The target, a RelE/ParE family toxin from a type II toxin-antitoxin system of Cyclobacteriaceae, posed a problem of mixed chemistry. Its site combined aromatic and aliphatic side chains, which favor burial, with lysines and arginines, which need water or polar partners. An 84-residue helical minibinder had to accommodate both.

Target sequence: MIKSYTVIFNPQVYDDIKDSLAHYRKETKSEILGQRFLKAVRTNIKKLNKNPLNYQIRYRDIRFLEIVPFPHLAHFRVDEENKIVRVEAIIHPVQDPNKWHSKTSL

Starting binder: MSERRRRLQEYIEGTEGRPPEEQFRIIYEAIGDDVDRAVAVFYALLINLSDEEAREAVEEALEAERDDPVLARAYRRLLELLRQ

Folding the sequences together gives this model.
Amino acid sequence: MIKSYTVIFNPQVYDDIKDSLAHYRKETKSEILGQRFLKAVRTNIKKLNKNPLNYQIRYRDIRFLEIVPFPHLAHFRVDEENKIVRVEAIIHPVQDPNKWHSKTSL
Amino acid sequence: MSERRRRLQEYIEGTEGRPPEEQFRIIYEAIGDDVDRAVAVFYALLINLSDEEAREAVEEALEAERDDPVLARAYRRLLELLRQ
Repeated sequence: MIKSYTVIFNPQVYDDIKDSLAHYRKETKSEILGQRFLKAVRTNIKKLNKNPLNYQIRYRDIRFLEIVPFPHLAHFRVDEENKIVRVEAIIHPVQDPNKWHSKTSL
Repeated sequence: MSERRRRLQEYIEGTEGRPPEEQFRIIYEAIGDDVDRAVAVFYALLINLSDEEAREAVEEALEAERDDPVLARAYRRLLELLRQ
């Protein structure tokens, strides 16, 4: 069955994912946690193929998706006309919330 | 930095609708020798495919690129992720 929305990633997300993989490898000296993170990203992001508008707008046109069970949030916007979900960043919230605004303001 | 980011996005957008192995090769040229970035980029490209479709695409790509240590390692990591 063809999915309702196509997900695309801002290239920033590739670096976000790469940085998380490197971080978990360094912290645990193993690929296991990074692999779990990737599975969580895929599992949660695929939910956006269906009903991405069910996620509450947080500011302007950006919505948040939790990357369960990890603490990361995927910041995304929805282009309803073209049926596209654009994931702009995957951000670890341990950082000061004010730093989120600098990453997504431009 | 901004030129490399723009060029990578052009590769990704330009590969939509192409055979999976062709998409991976184009992206590989942009990634260089970074296995983590290769895994991240390929995982993102596969997000719109079912697990079965993604597995088939990565298996085809691995067979085509099995002699490349960076790509082969990335593809094997992707296959493990897609089987579990």

All structures and binding outcomes described here were predicted by computer, and none was measured. Each candidate was made from, and compared with, the best design so far, called the baseline.

## Candidate 1: binder Leu49 and Asp51

L49D changed a loop residue whose backbone hydrogen-bonded to target Arg42 and Lys46, and D51W removed a salt bridge to that same arginine. Relative to the baseline, the pair made the predicted interaction much weaker. No reliable pose emerged. Tryptophan cannot replace a carboxylate's charge, but the aspartate may also have disturbed the loop.

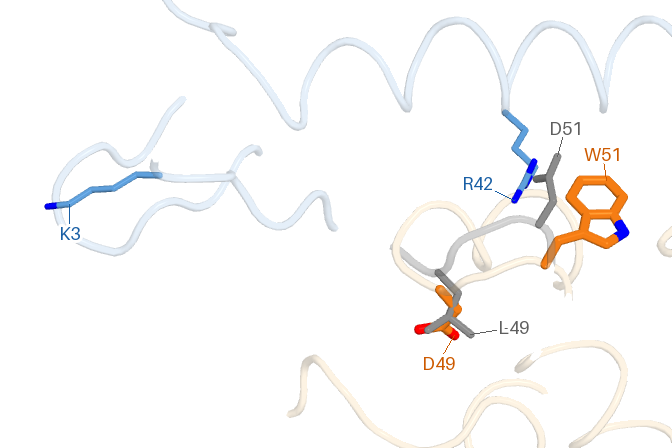
L49D and D51W are shown near target Lys3 and Arg42, with old side chains gray, new ones orange and target residues blue. Only one of the repeated predictions is pictured each time, with dashes for its possible hydrogen bonds; some don't hold up in repeat predictions, and the text doesn't count them.

## Candidate 2: binder Tyr43 and Asn48

Y43R replaced a helix 3 ring lying against target Leu38 and Arg42. N48K replaced a loop amide hydrogen-bonded to the backbone of target Val7. The variant was expected to bind far less tightly than the baseline and could not be placed with confidence. Two added cations plausibly suited this basic surface poorly.

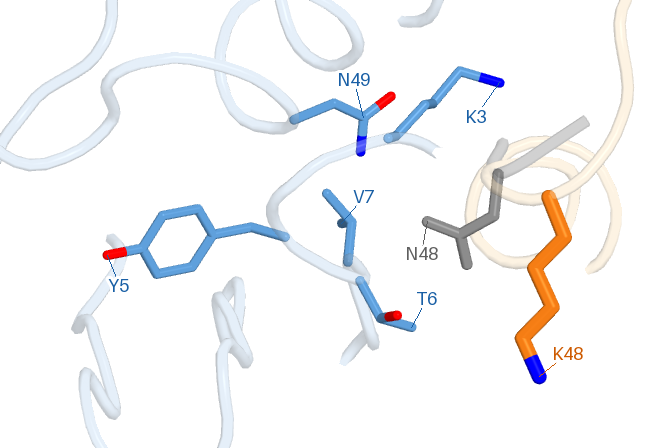
N48K, laid onto the earlier design's pose, is shown with target Lys3, Tyr5, Thr6, Val7 and Asn49.

## Candidate 3: binder Arg37 and Leu82

R37L removed a salt bridge from helix 3 to target Asp15, while L82F enlarged a helix 5 residue resting on target Arg42. Calculations indicated that the pair strongly favored complex formation, and it became the baseline.

Leu37 only grazed target Tyr14 and Lys18, Phe82 lay against Arg42, and binder Tyr43 gained packing with target Phe9 and Ile17. An aromatic face suits arginine's flat guanidinium group, and losing Arg37 may have eased repulsion near Lys18, although neither effect was isolated.

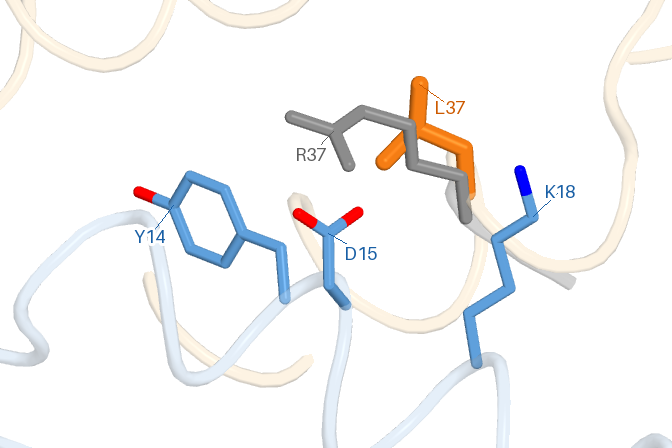
R37L is shown with target Tyr14, Asp15 and Lys18.

## Candidate 4: binder Leu8 and Ala40

L8A shortened a helix 1 residue that brushed target Tyr14, and A40V enlarged a helix 3 residue packed against Tyr14 and Ile17. The predicted result was a setback. Ala8 made no lasting contact, and although Val40 also reached target Lys18, binder Tyr43 lost Ile17. The branched valine may have crowded a close fit.

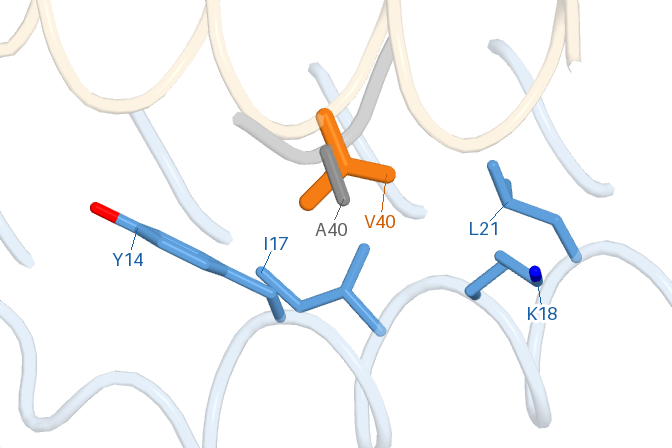
A40V is shown with target Tyr14, Ile17, Lys18 and Leu21.

## Candidate 5: binder Asp34 and Asp51

D34N neutralized the loop partner of target Lys18, and D51E lengthened the helix 4 partner of target Arg42. Against the baseline, modelled binding was much weaker. Glu51 bridged both Arg42 and Lys46, but Asn34 disengaged, the pose shifted, and binder Ala40 left target Tyr14 and Ile17. The extra ion pair apparently could not compensate for these losses.

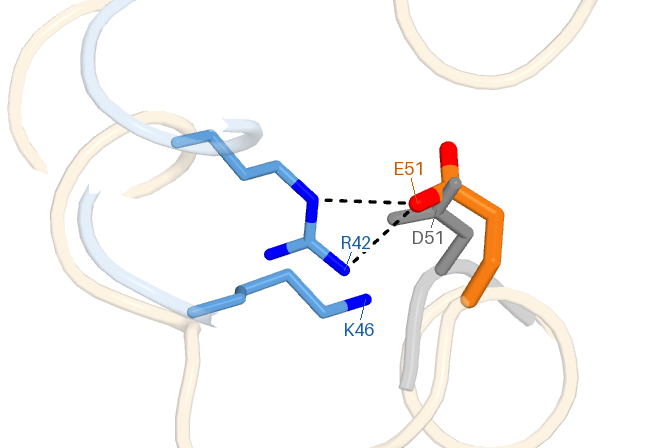
D51E is shown with target Arg42 and Lys46.

## Candidate 6: binder Ala54 and Leu81

A54R altered a helix 4 residue at the fringe of target Arg42, and L81F a helix 5 residue against target Gln35 and Leu38. This candidate was predicted to bind far less tightly than the baseline. Phe81 additionally reached target Leu21, but Arg54 brought positive charge beside Arg42, and binder Tyr43 lost Phe9, Ile17 and Val41 of the target. Repulsion, crowding or both could have been responsible.

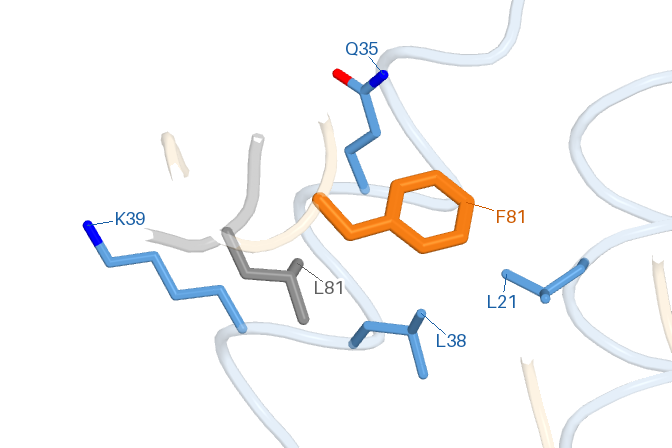
L81F is shown with target Leu21, Gln35, Leu38 and Lys39.

## Candidate 7: binder Asp34 and Ile47

D34Q removed the charge paired with target Lys18. I47R replaced a loop residue nestled among target Val7, Phe9, Arg42 and Ile45. Together they greatly weakened the computed interaction, leaving no dependable pose. Arginine was probably ill suited to a nonpolar patch bordered by cations, and glutamine, like asparagine, could not form the salt bridge.

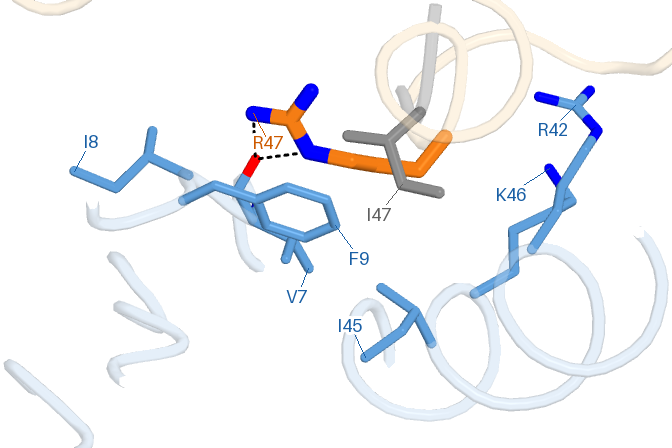
I47R is shown with target Val7, Ile8, Phe9, Arg42, Ile45 and Lys46.

## Candidate 8: binder Glu80 and Phe82

In helix 5, E80S shortened a residue that skimmed target Gln35, and F82I removed the ring on target Arg42. The variant was expected to bind much more weakly than the baseline. Ser80 hydrogen-bonded to Gln35, but Ile82 held no stable contact, and binder Tyr43 lost target Phe9 and Ile17. This suggested that the ring had helped seat its neighbor.

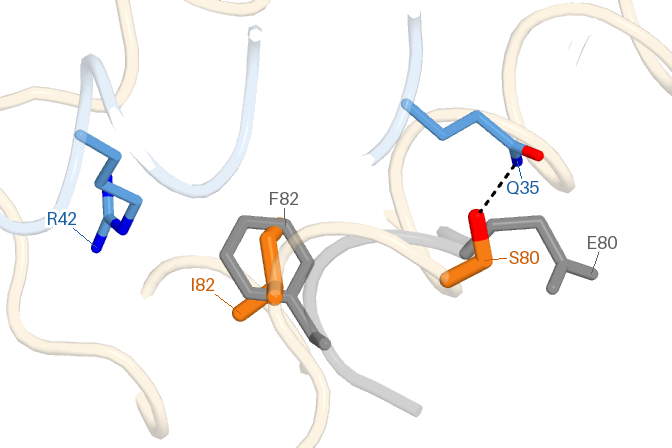
E80S and F82I are shown with target Gln35 and Arg42.

## Candidate 9: binder Tyr43 and Ser50

Y43F removed a hydroxyl that bonded to the target backbone at Leu38 and Arg42, while S50G trimmed a loop residue marginal to target Arg42 and Lys46. Calculations indicated a roughly neutral effect on complex formation, and the baseline stood. Phe43 lost those bonds and target Phe9 but still met Ile17, Leu38, Val41 and Arg42; Gly50 stayed peripheral. The ring therefore seemed more important than its hydroxyl.

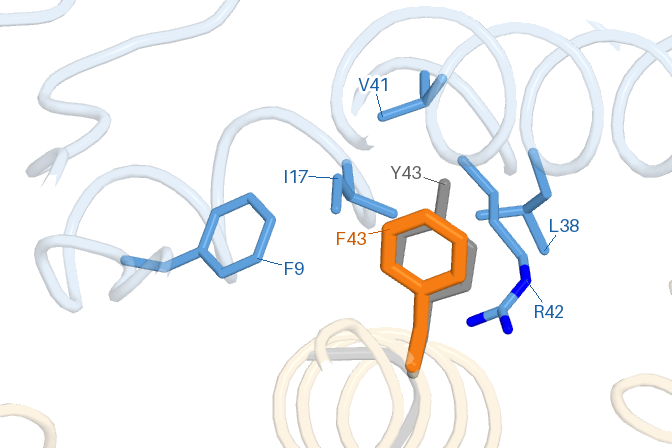
Y43F is shown with target Phe9, Ile17, Leu38, Val41 and Arg42.

## Candidate 10: binder Ile12 and Asn48

I12V shortened a helix 1 residue against target Pro11 and Tyr14, and N48A removed the amide bonded to the backbone of target Val7. The prediction amounted to a setback. Both replacements made only glancing contact. Lost packing, the missing hydrogen bond to the target's strand, or both offered likely explanations.

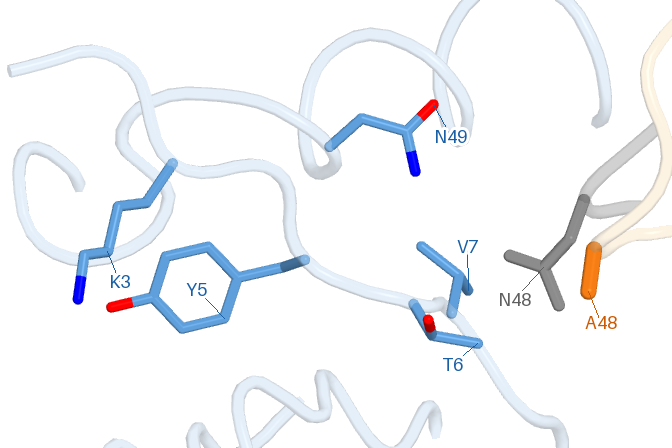
N48A is shown with target Lys3, Tyr5, Thr6, Val7 and Asn49.

## Candidate 11: binder Ala44 and Phe82

A44V added bulk in helix 3 against target Phe9 and Tyr14, and F82N replaced the ring on target Arg42 with an amide. Compared with the baseline, predicted binding was far weaker. Val44 kept both partners, whereas Asn82 disengaged and binder Tyr43 again lost target Phe9 and Ile17. The resemblance to F82I implicated the missing ring, without clearing the valine.

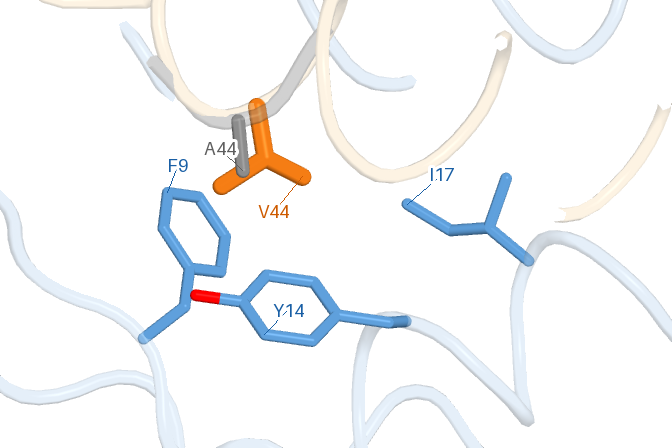
A44V is shown with target Phe9, Tyr14 and Ile17.

## Candidate 12: binder Leu8 and Val39

L8I reshaped a residue at the edge of target Tyr14, and V39P altered a helix 3 residue that lightly touched target Leu21 and Leu38. The candidate bound much less tightly than the baseline in the model. Ile8 packed on Tyr14 and Pro39 grazed Leu38, but binder Ala40 and Tyr43 both lost packing. Proline, lacking a backbone NH, may have distorted the helix carrying them.

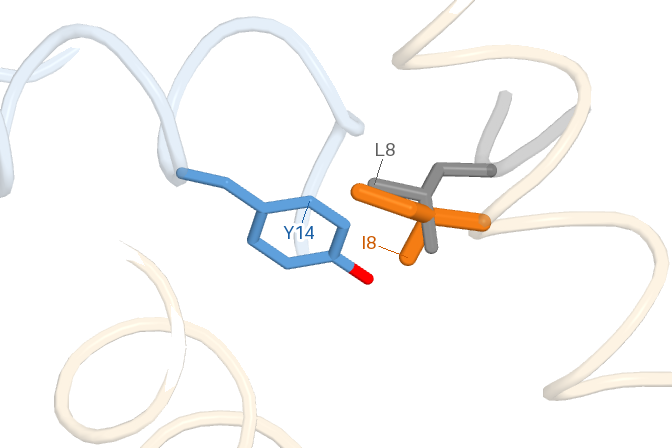
L8I is shown with target Tyr14.

## Candidate 13: binder Leu46 and Glu60

L46I changed the end of helix 3, where the backbone hydrogen-bonded to target Arg42. E60R reversed a helix 4 charge with no persistent target contact. The pair made the predicted interaction stronger and was carried forward. Ile46 kept the backbone bond, Arg60 remained unengaged, and packing on target Gln35 passed from binder Leu81 to Glu80. These contacts did not explain the gain.

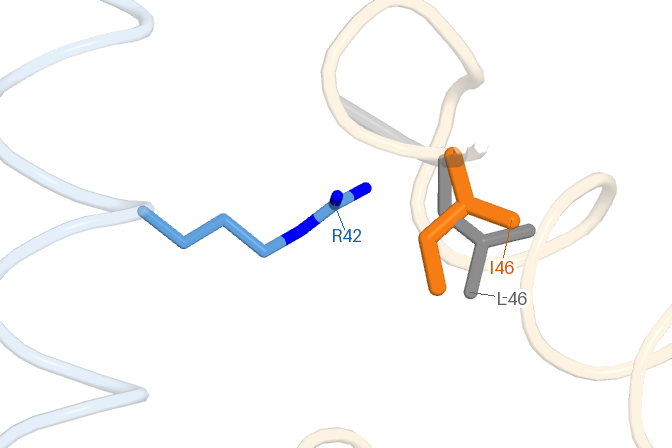
L46I is shown with target Arg42.

## Candidate 14: binder Arg5 and Val39

R5S shortened a helix 1 residue that touched target Pro11, hydrogen-bonded to Gln12 and formed a salt bridge with Asp15. V39W enlarged a residue against target Leu21. The variant was expected to bind far more weakly than the baseline. Ser5 kept Pro11 and hydrogen-bonded to Asp15, while Trp39 added target Leu38. The indole may have been too bulky, though the contacts revealed no clear cause.

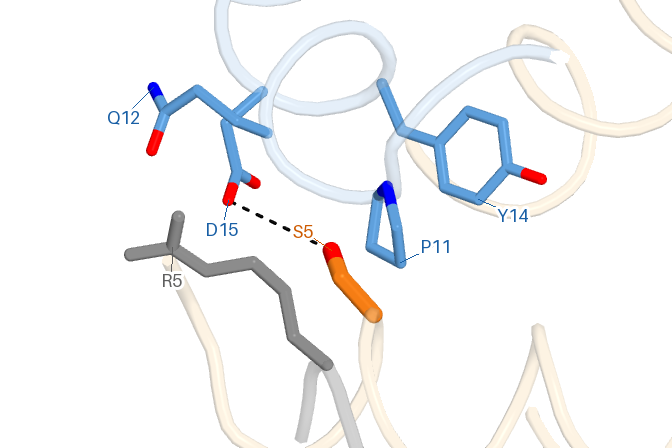
R5S is shown with target Pro11, Gln12, Tyr14 and Asp15.

## Candidate 15: binder Leu37 and Val41

In helix 3, L37S made a residue bordering target Tyr14 and Lys18 polar, and V41F enlarged one packed on Tyr14. Calculations indicated that the pair disfavored complex formation. Ser37 hydrogen-bonded to Lys18, and Phe41 stayed on Tyr14. The new bond may not have repaid the loss of nonpolar cover, or the ring may have fitted poorly.

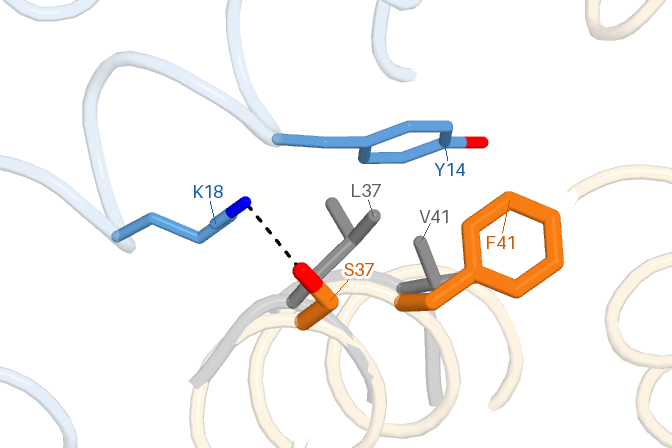
L37S and V41F are shown with target Tyr14 and Lys18.

## Candidate 16: binder Arg5 and Glu65

R5Q neutralized the residue engaging target Pro11, Gln12 and Asp15, and E65D shortened a loop residue with no lasting target contact. The predicted result was an improvement, and both mutations were kept. Gln5 retained Pro11 and hydrogen-bonded to Asp15, while Asp65 stayed unengaged. The salt bridge thus appeared dispensable, but since Ser5 had made similar contacts, these alone did not account for the gain.

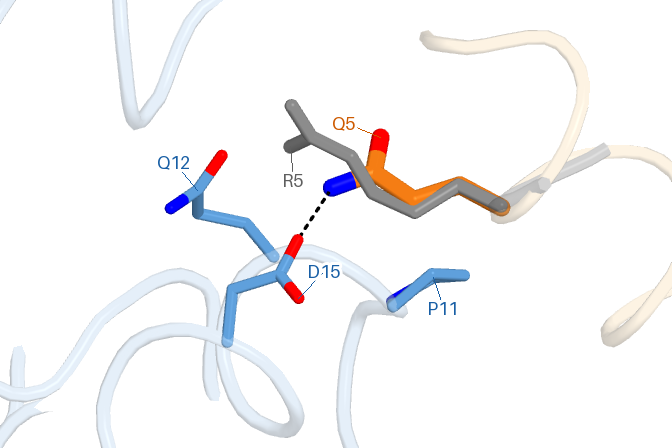
R5Q is shown with target Pro11, Gln12 and Asp15.

## The resulting design and its lessons

Candidate 16 was the best overall, combining R5Q, R37L, L46I, E60R, E65D and L82F. It had a confidently modelled interface and was predicted to bind far better than the starting design.

Final binder: MSERQRRLQEYIEGTEGRPPEEQFRIIYEAIGDDVDLAVAVFYALIINLSDEEAREAVERALEADRDDPVLARAYRRLLELFRQ

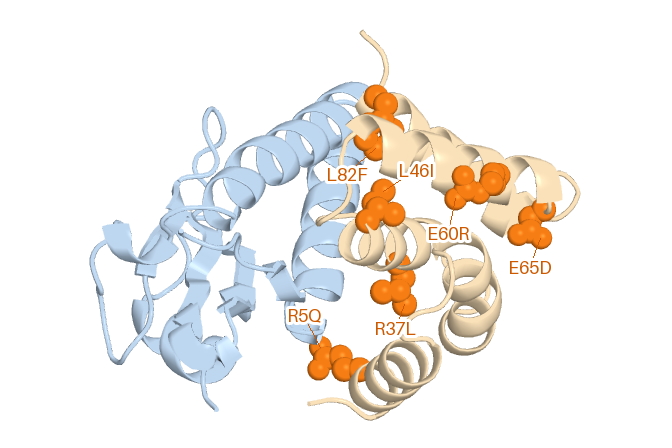
The final complex is shown with the target pale blue, the binder pale orange and side chains that differ from the start as orange spheres.

Because mutations came in pairs, individual preferences remained inferences. The predictions favored a snug nonpolar center: small binder residues at 40 and 44 against target Phe9, Tyr14 and Ile17, aliphatic ones at 12, 37 and 41 around Tyr14, an aromatic ring at 43, and isoleucine at 47 beside target Val7 and Ile45.

Around that center, they favored binder Asp34 opposite target Lys18, an amide at 48 for the target's Val7 backbone, and glutamine at 5 near target Asp15. Target Arg42 was a hub, met by binder Asp51, the Phe82 ring and the backbone at 46 and 49.

The changes to avoid, by these predictions, were new cations near Arg42 or the target's strand, neutralizing Asp34, removing the Phe82 ring, and proline or extra bulk along the binding face of helix 3. An added contact was no assurance of better predicted binding, particularly when the central packing loosened.